Antibody Fv design against a Prevotellaceae DUF4843 domain-containing protein

The surface this antibody Fv covers on its target, a DUF4843 domain-containing protein from Prevotellaceae, is built from loops, short helices and a few strand residues, with nonpolar side chains lying among polar and charged ones. Every statement about binding here is a prediction drawn from a modelled interface, so structures and outcomes alike are computed, not measured.

Target sequence: MKTLTTIVLMCCCIFSSCKHDGDFCHYTITFYNNSDKEVYISPSLDYPDTVNVPNYHVLGLPDIYKIAPHGYNKTALEVRDCYEKTLRIHENGKMDTLMLFVFDANILETNKIYDYNAVLQRIDVNIEDLRKLNWILSYPRK

Starting design: VH: QVQLVQSGAEVKKPGASVKVSCKASGYTFRNYPIHWVRQAPGQGLEWMGYIVALFDAAKYNEKFRGKATMTSDTSASTAYMELSSLRSDDTAVYYCARTGDNVTGLAYWGQGTTVTVSS VL: DIVMTQSPSTLSASVGDRVTITCKASQDVSDWFAWYQQKPGKAPKLLISDATTLVSGVPSRFSGSGSGTEFTLTISSLQPDDFATYFCQQSKSTPLTFGQGTKLEIK

Structure prediction before any mutation:
Amino acid sequence: MKTLTTIVLMCCCIFSSCKHDGDFCHYTITFYNNSDKEVYISPSLDYPDTVNVPNYHVLGLPDIYKIAPHGYNKTALEVRDCYEKTLRIHENGKMDTLMLFVFDANILETNKIYDYNAVLQRIDVNIEDLRKLNWILSYPRK
Amino acid sequence: QVQLVQSGAEVKKPGASVKVSCKASGYTFRNYPIHWVRQAPGQGLEWMGYIVALFDAAKYNEKFRGKATMTSDTSASTAYMELSSLRSDDTAVYYCARTGDNVTGLAYWGQGTTVTVSS
Amino acid sequence: DIVMTQSPSTLSASVGDRVTITCKASQDVSDWFAWYQQKPGKAPKLLISDATTLVSGVPSRFSGSGSGTEFTLTISSLQPDDFATYFCQQSKSTPLTFGQGTKLEIK
């Protein structure tokens, strides 16, 4: 890593909400909408409970959570502490799982109800999956 | 029953800091962001930002960046907002709020915390 | 930032009157829009969400209309409990912004 690159990245870190990823500490996941639909995304750490669709924050904040067709998003999945701390590998080999709910934006905005009728896909990932995917998730998941 | 209960009124001198708490009950705290809204005496409402307790990550109105620090403690079902380097124009009522279950508006509000900054 | 402009700033009315408060957004906010009521010393109370949806427990004399850039709150027959300050609010884009308020006073 060049010293000049490090200096540029550190300018972003002087703001309280400005974060950058490193080899051992990732503060966000990049989401790519590889579809022709507008989508919302909403995370959950309630795995293995898959019955409850998250009923929070994405409606009322479309500027943050709504992704255009073939658009990228780096802000919706930001964490304060590294994902390496959030998604742990336990001693018995069990791994914490992030569930990412991908909503059809038209259905969600029309009904204003968080339920499986609006869910296009639920993407379940652990820390090893994120490393293999180079911290990029997409809908549809390949 | 969803309820947001805030810490009591504060009187501070210029240059001090204050930390306002907002304790939530009646729902799964980490599933809903907590918004912070201020109201200066005789003035309208200003949105300051919100904290996503699931990730303990805050989004700020740029006007309040550097003034406000929003944090949460999921184990205590409590959101916090700290105001630093207080000035007399930071005198206001500070509210925490949450969206409704089936509506996008802020349906649940704390009772407000009055912060008075006087020399 | 999206600027929300209410009119009028102050409205004097009598019990039984039909009153109308308007809110204009500086940009299209679709139906990402709410109305609040606030009485002195109290937190705001959500009346209307998503531009037109009456919140549970709010009297049916309250109604909201509009989309895009122009919104209206109507009280069909004013009651003594309705004298308060009313705020509009958009949630299409951050920062979320409120109108300056409309004070509804007894005539």
């Amino acid at each position: 890593m060049k010293t000049l690159t490090t200096i540029v990245l550190m300018c972003c870190c002087i703001f309280s909400s400005c974060k950058h990823d490193g080899d051992f500490c990732h503060y966000t996941i990049t989401f790519y909408n590889n579809s022709d639909k507008e989508v919302y995304i909403s995370p959950s750490l309630d795995y293995p409970d898959t019955v409850n669709v998250p009923n929070y924050h994405v409606l009322g904040l479309p500027d943050i959570y709504k992704i255009a067709p073939h658009g990228y998003n780096k802000t919706a999945l930001e964490v304060r502490d590294c994902y390496e701390k959030t998604l742990r590998i336990h001693e018995n080999g069990k791994m914490d799982t992030l569930m990412l709910f991908v909503f059809d934006a038209n259905i969600l905005e029309t009904n204003k109800i968080y339920d499986y009728n609006a869910v296009l896909q639920r993407i379940d990932v652990n820390i090893e999956d994120l490393r293999k995917l180079n911290w990029i998730l997409s809908y549809p998941r390949k | 029953q969803v309820q947001l209960v805030q810490s009591g009124a504060e009187v501070k001198k210029p240059g001090a800091s204050v930390k306002v708490s907002c304790k939530a009950s009646g729902y799964t705290f980490r599933n809903y962001p907590i918004h912070w809204v201020r109201q200066a005496p005789g003035q309208g409402l200003e949105w300051m930002g919100y904290i996503v307790a699931l990730f303990d990550a805050a989004k700020y109105n740029e006007k309040f960046r550097g003034k406000a620090t929003m944090t949460s403690d999921t184990s205590a079902s409590t959101a916090y907002m700290e105001l630093s380097s207080l000035r007399s124009d930071d005198t206001a009522v500070y509210y925490c709020a949450r969206t409704g279950d089936n509506v996008t508006g802020l349906a649940y509000w704390g009772q407000g915390t009055t912060v008075t900054v006087s020399s | 930032d999206i600027v929300m402009t209410q009119s009028p700033s102050t409205l004097s009315a009598s019990v039984g009157d039909r009153v109308t408060i308007t809110c204009k957004a500086s940009q299209d906010v679709s139906d990402w829009f709410a109305w609040y009521q606030q009485k002195p010393g109290k937190a705001p109370k959500l009346l209307i969400s998503d531009a037109t949806t009456l919140v549970s427990g709010v009297p049916s004399r309250f109604s909201g209309s509009g989309s895009g850039t122009e919104f209206t709150l109507t009280i069909s027959s004013l009651q003594p409990d309705d004298f308060a300050t009313y705020f509009c609010q958009q949630s299409k884009s951050t920062p979320l912004t409120f109108g300056q308020g409309t004070k509804l006073e007894i005539k």

HC and LC mark the binder's heavy and light chains, each numbered sequentially rather than by an antibody scheme. At the start, CDR-H2 sets HC L54 and HC F55 against a patch that includes target P43, L45 and V79, while HC Y50 and LC L96 meet target L61. Salt bridges join HC R30 to target D46, HC D56 to target R80 and HC K59 to target E78. Each variant is made from the best design so far and compared with it.

HC D56Y, in CDR-H2, leaves the modelled interaction about the same. The aspartate lies against target R80 and pairs with its charge; the tyrosine keeps the packing but gives up the salt bridge. An aromatic ring against arginine may compensate, or the charge pair may contribute little. The starting design stays in place.

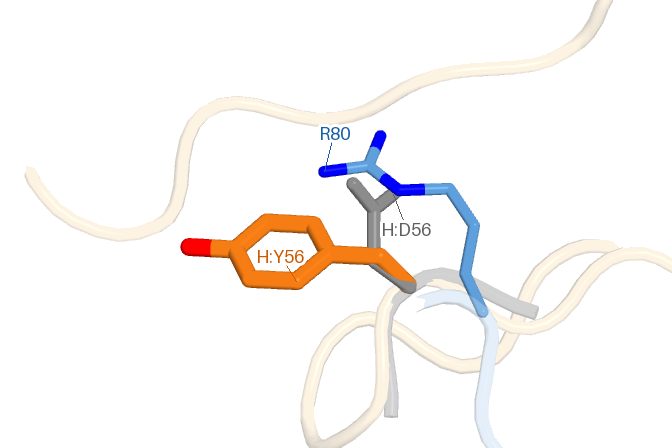
HC D56Y beside target R80, with the old side chain in gray, the new one in orange and the target in blue. Only one of the repeated predictions is pictured each time, with dashes for its possible hydrogen bonds; some don't hold up in repeat predictions, and the text doesn't count them.

With HC F55D, next door in CDR-H2, the modelled interaction gets weaker. The phenylalanine nestles among target P43, L77, E78, V79 and L98, and its backbone hydrogen-bonds to that of target R80. The variant cannot be placed reliably on the target, so its contacts are unknown. A short, charged side chain is probably a poor substitute for a ring in this mostly nonpolar setting.

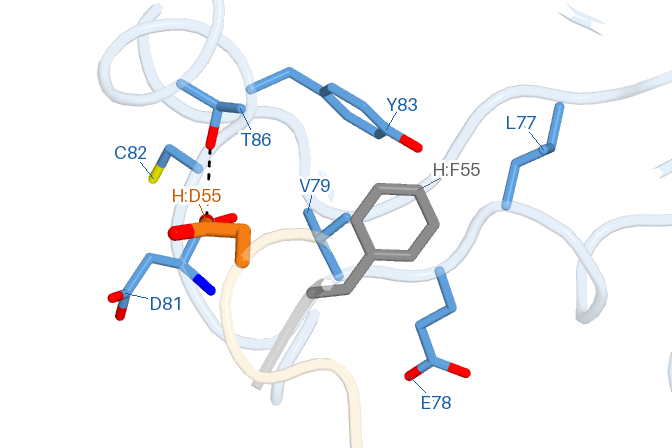
HC F55D with target L77, E78, V79, D81, C82, Y83 and T86.

HC A57V, also in CDR-H2, makes the modelled interaction stronger. Alanine reaches only target V79, whereas valine rests against E78 and R80 as well. The added methyl groups plausibly fill spare room along this target loop, where even the charged residues offer nonpolar stretches to pack against. The edit is carried forward in the new best design so far.

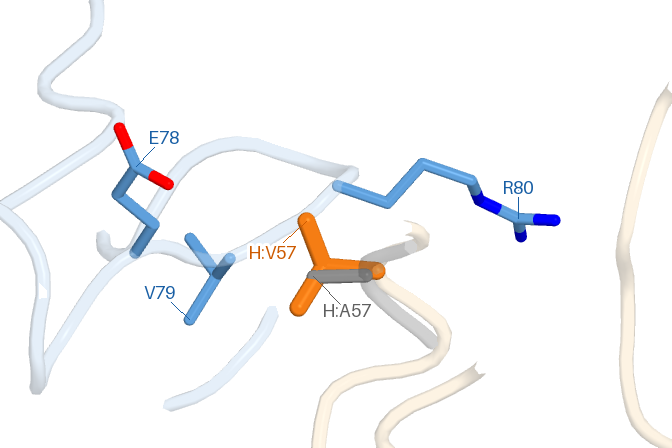
HC A57V alongside target E78, V79 and R80.

The modelled interaction is essentially unchanged by LC S91R in CDR-L3. Serine only grazes target G60 and P62, while arginine lies against G60 and hydrogen-bonds to its backbone. The cost of ordering a long side chain and stripping water from its charge may cancel what the new bond brings. The serine is kept.

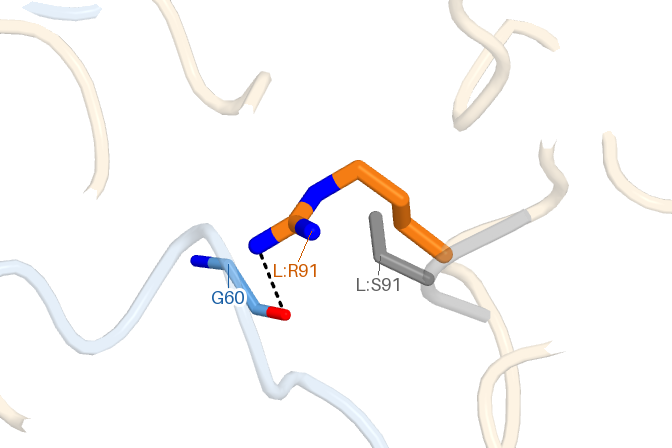
LC S91R near target G60.

LC L96F, further along CDR-L3, makes the modelled interaction much weaker. In the best design so far the leucine just brushes target L61, and the phenylalanine packs against it more fully. The contacts alone do not explain the loss. One possibility is that the rigid ring crowds a position that typically lies where the heavy and light domains meet, disturbing the loops around it.

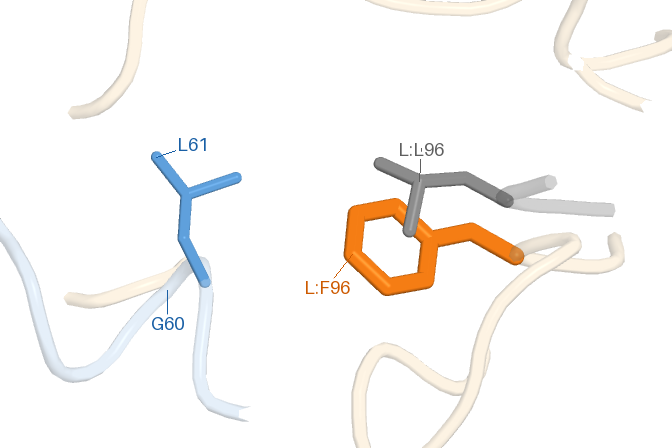
LC L96F with target G60 and L61.

In CDR-H3, HC V103Y gives a weaker modelled interaction. Valine makes only glancing contact with target H57, and tyrosine finds no lasting partner on the target. So small a lost contact is a thin explanation; the branched valine may also help hold the loop in shape.

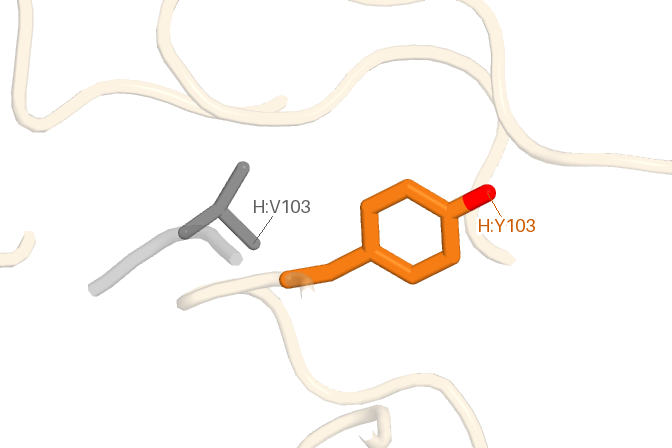
HC V103Y, with no target residue near enough to be drawn.

The modelled interaction gets weaker with LC T94L in CDR-L3. Threonine hydrogen-bonds to target D63 through both its backbone and its side chain. Leucine exchanges those bonds for packing against target I64. This suggests that a small hydroxyl group beside the target's carboxylate is worth more here than added nonpolar contact.

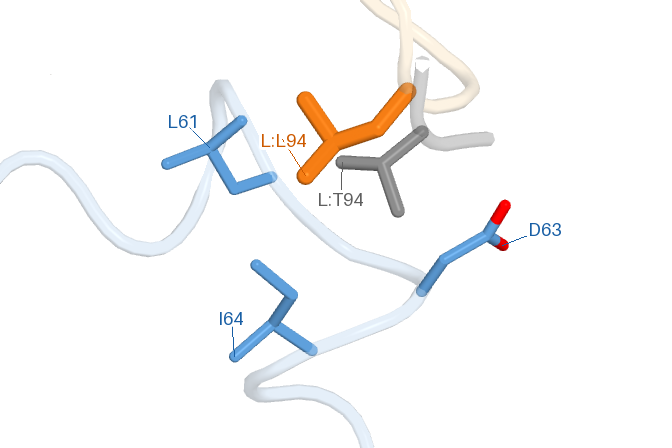
LC T94L among target L61, D63 and I64.

HC V103S, in CDR-H3, weakens the modelled interaction. Like tyrosine, serine loses the valine's light touch on target H57 and forms nothing stable in its place. Since a large aromatic and a small polar residue both fall short, the position seems to prefer valine's compact, nonpolar shape, perhaps for reasons internal to the loop.

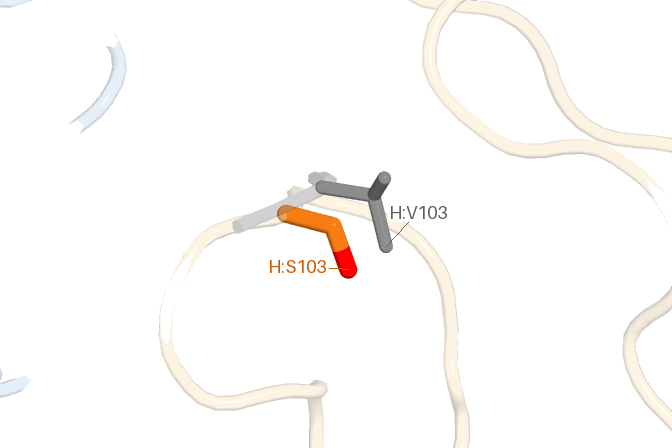
The HC V103S site, where no target residue lies close enough to appear.

HC L54I, in CDR-H2, makes no appreciable difference to the modelled interaction. Leucine sits against target P43, L45 and Y56, and isoleucine keeps these neighbours while adding S44. The isomers have similar size and oiliness and apparently cover this patch about equally well. Leucine remains in the design.

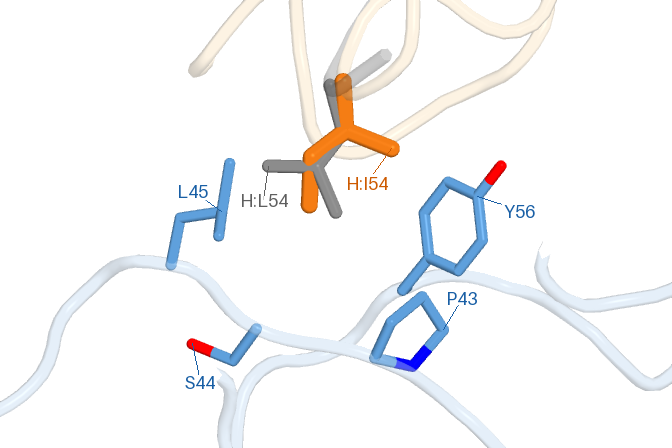
HC L54I with target P43, S44, L45 and Y56.

With LC T94R in CDR-L3, the modelled interaction becomes far weaker. Threonine's hydrogen-bond partner is target D63, which might seem a natural match for arginine, but the variant yields no trustworthy binding arrangement and no salt bridge can be assumed. Taken with the leucine result, this points to a site that suits a short polar side chain, where an opposite charge is not enough.

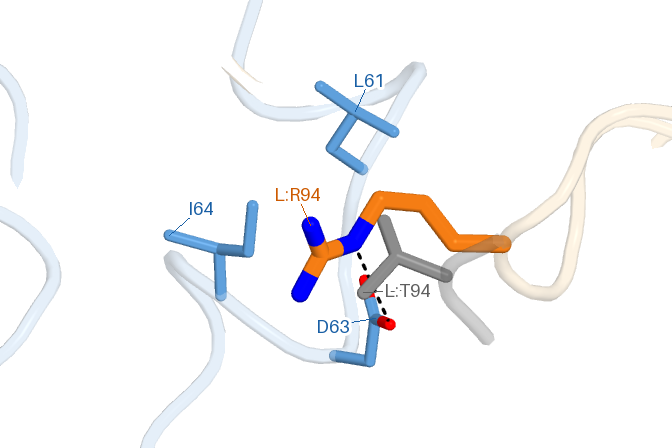
LC T94R near target L61, D63 and I64.

HC G100N, in CDR-H3, leaves the modelled interaction much weaker. The glycine backbone hydrogen-bonds to target H57; with asparagine, the binder's position on the target is too uncertain to read contacts from. Glycine permits close approaches and backbone angles that other residues adopt less easily, and either property could matter here.

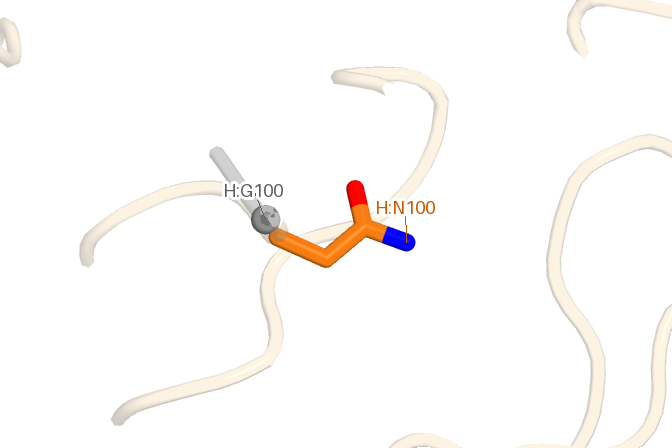
HC G100N, shown without target residues because none is close enough.

A far weaker modelled interaction follows from HC Y50K in CDR-H2. The tyrosine leans on target L61 in the best design so far, and the lysine variant settles into no dependable placement. Replacing a broad ring with a flexible, charged chain probably removes cover from that leucine and puts a charge where it is hard to satisfy.

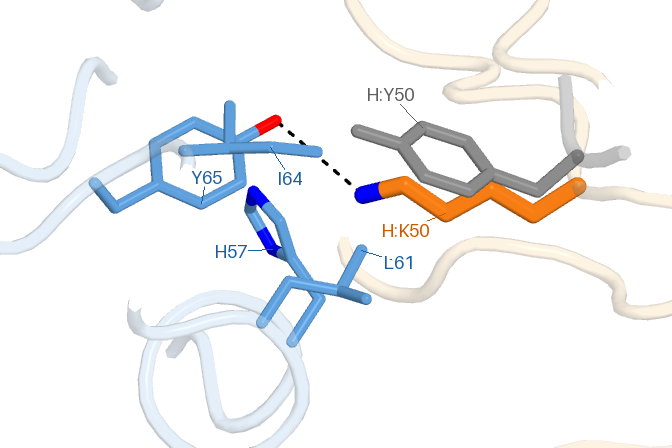
HC Y50K with target H57, L61, I64 and Y65.

HC F55D, now made in the design carrying HC V57, makes the modelled interaction much weaker. Here the phenylalanine contacts target P43, L45, E78 and V79 and retains its backbone bond to target R80. The aspartate variant again has no reliable placement. Losses in both backgrounds support the inference that this patch needs nonpolar bulk, and nearby target E78 may also repel an added negative charge.

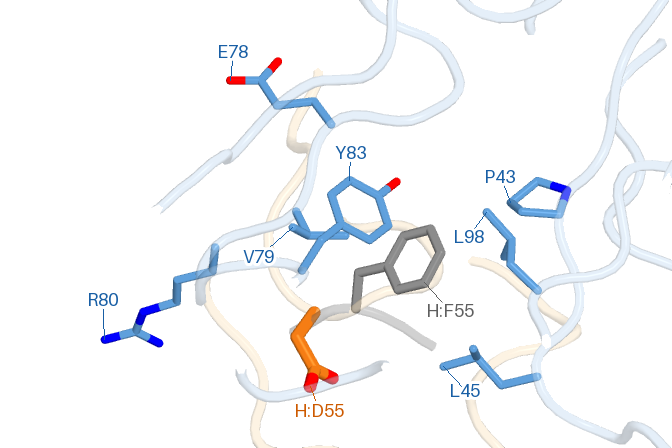
HC F55D among target P43, L45, E78, V79, R80, Y83 and L98.

With HC Y32T in CDR-H1, the modelled interaction gets stronger. Tyrosine hydrogen-bonds to target N55 and presses against N55 and H57, whereas threonine merely skims N55, Y56 and H57. The gains appear elsewhere: HC P33 and HC H35 now meet target L61, and HC F55 reaches target T86. Removing the bulky ring may let the heavy chain settle more closely, outweighing the local loss. This edit joins HC A57V in the best design so far.

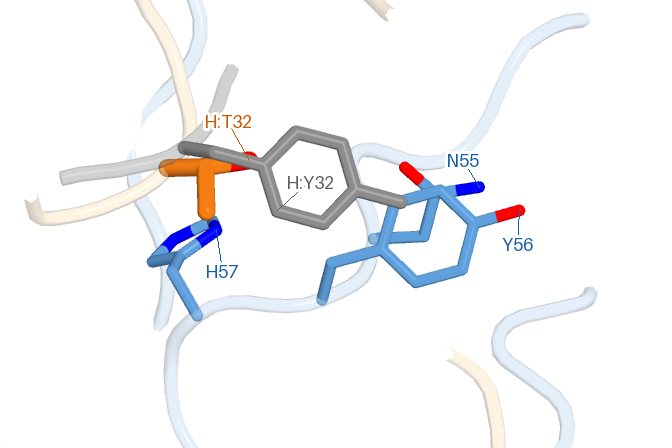
HC Y32T beside target N55, Y56 and H57.

HC F55Y, in CDR-H2, weakens the modelled interaction sharply. Phenylalanine touches target P43, L45, V79 and T86, but tyrosine keeps only P43 and hydrogen-bonds to target Y65. The backbone bond to target R80 passes to HC D56, and HC Y50 gains a hydrogen bond to target Y65. Meanwhile HC P33, HC L54 and HC V57 lose their packing with target L61, P43 and E78, respectively. Accommodating the hydroxyl seems to shift the loop, and the new polar bonds apparently do not repay the lost packing.

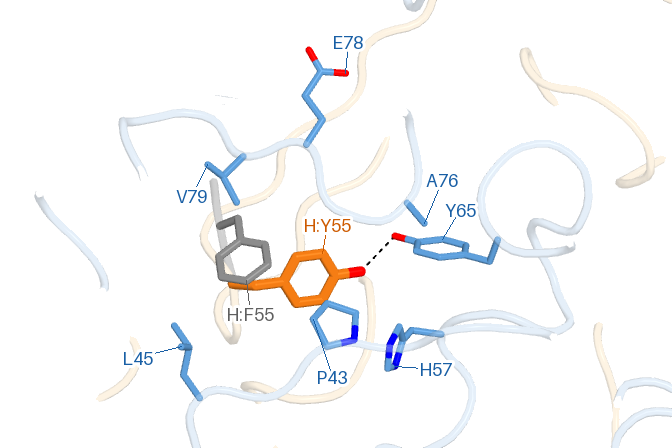
HC F55Y with target P43, L45, H57, Y65, A76, E78 and V79.

The modelled interaction gets much weaker with HC D101L in CDR-H3. Aspartate has only marginal contact with target K112, and leucine is similarly marginal against target N55, Y56 and K112. These contacts do not account for so large a drop. The aspartate may support the loop's conformation or benefit from the lysine's positive charge at a distance.

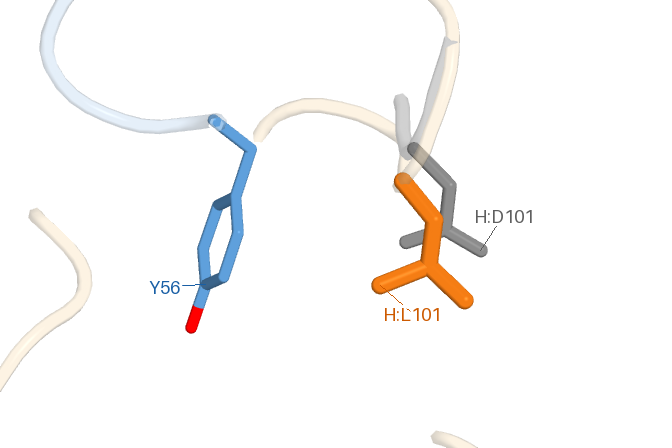
HC D101L near target Y56.

HC P33F, in CDR-H1, yields a stronger modelled interaction. Proline meets only target L61, while phenylalanine spreads across Y56, V58, L61 and Y65. HC Y50 also gains packing and a hydrogen bond with target Y65, and LC L96 closes on target L61, although HC F55 loses target T86. The ring probably fills a nonpolar, partly aromatic recess that proline leaves open. The edit is kept.

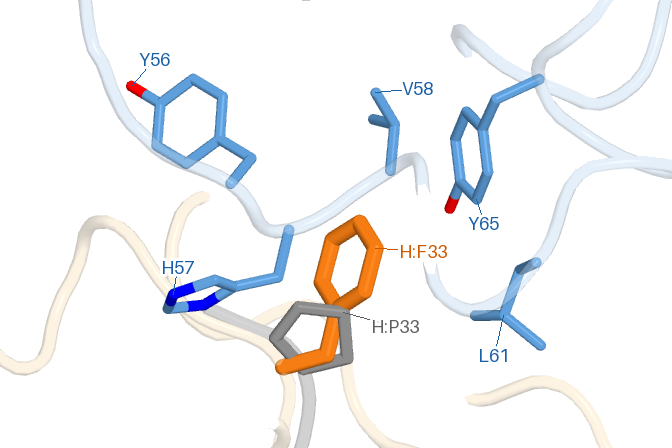
HC P33F among target Y56, H57, V58, L61 and Y65.

The best design overall carries HC Y32T, HC P33F and HC A57V with an unchanged light chain. Its modelled interaction is much stronger than that of the starting design, and its interface is predicted with confidence.

Final design: VH: QVQLVQSGAEVKKPGASVKVSCKASGYTFRNTFIHWVRQAPGQGLEWMGYIVALFDVAKYNEKFRGKATMTSDTSASTAYMELSSLRSDDTAVYYCARTGDNVTGLAYWGQGTTVTVSS VL: DIVMTQSPSTLSASVGDRVTITCKASQDVSDWFAWYQQKPGKAPKLLISDATTLVSGVPSRFSGSGSGTEFTLTISSLQPDDFATYFCQQSKSTPLTFGQGTKLEIK

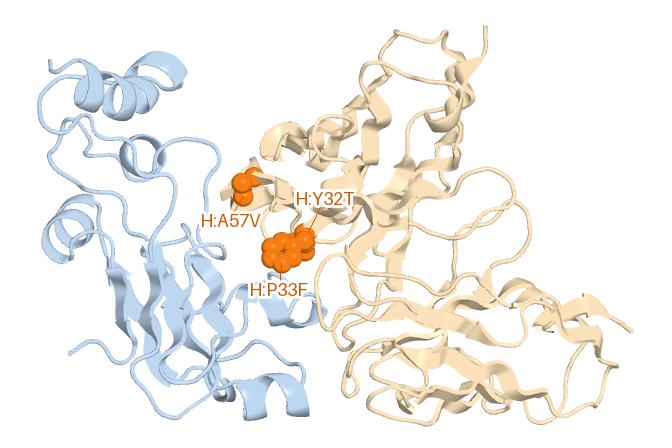
The whole final complex, with the target in pale blue, the binder in pale orange and the side chains from HC Y32T, P33F and A57V as orange spheres.

The predictions favor a binder that covers two largely nonpolar patches with well-fitted side chains. Around target Y56, V58, L61 and Y65, that means aromatic rings at HC 33 and HC 50, with leucine at LC 96. Around target P43, L45 and V79, it means phenylalanine at HC 55, leucine or isoleucine at HC 54 and valine at HC 57. Threonine is preferred to tyrosine at HC 32, and the benefit of HC F33 is seen only with that threonine present, since it is untested otherwise.

Around these patches, the predictions favor LC T94 as a small hydrogen-bonding partner for target D63, and a CDR-H3 that keeps HC G100, D101 and V103. The final model also pairs HC R30 with target D46, HC K59 with target E78 and LC D50 with target K112, though no variant tests these salt bridges, and the one from HC D56 to target R80 can be traded for tyrosine packing with little predicted change.

The predictions argue against aspartate or even an added hydroxyl at HC 55, lysine at HC 50, longer side chains at LC 94 and phenylalanine at LC 96. An extra local contact does not by itself make the modelled interaction stronger, so each edit is best judged by how the whole interface responds.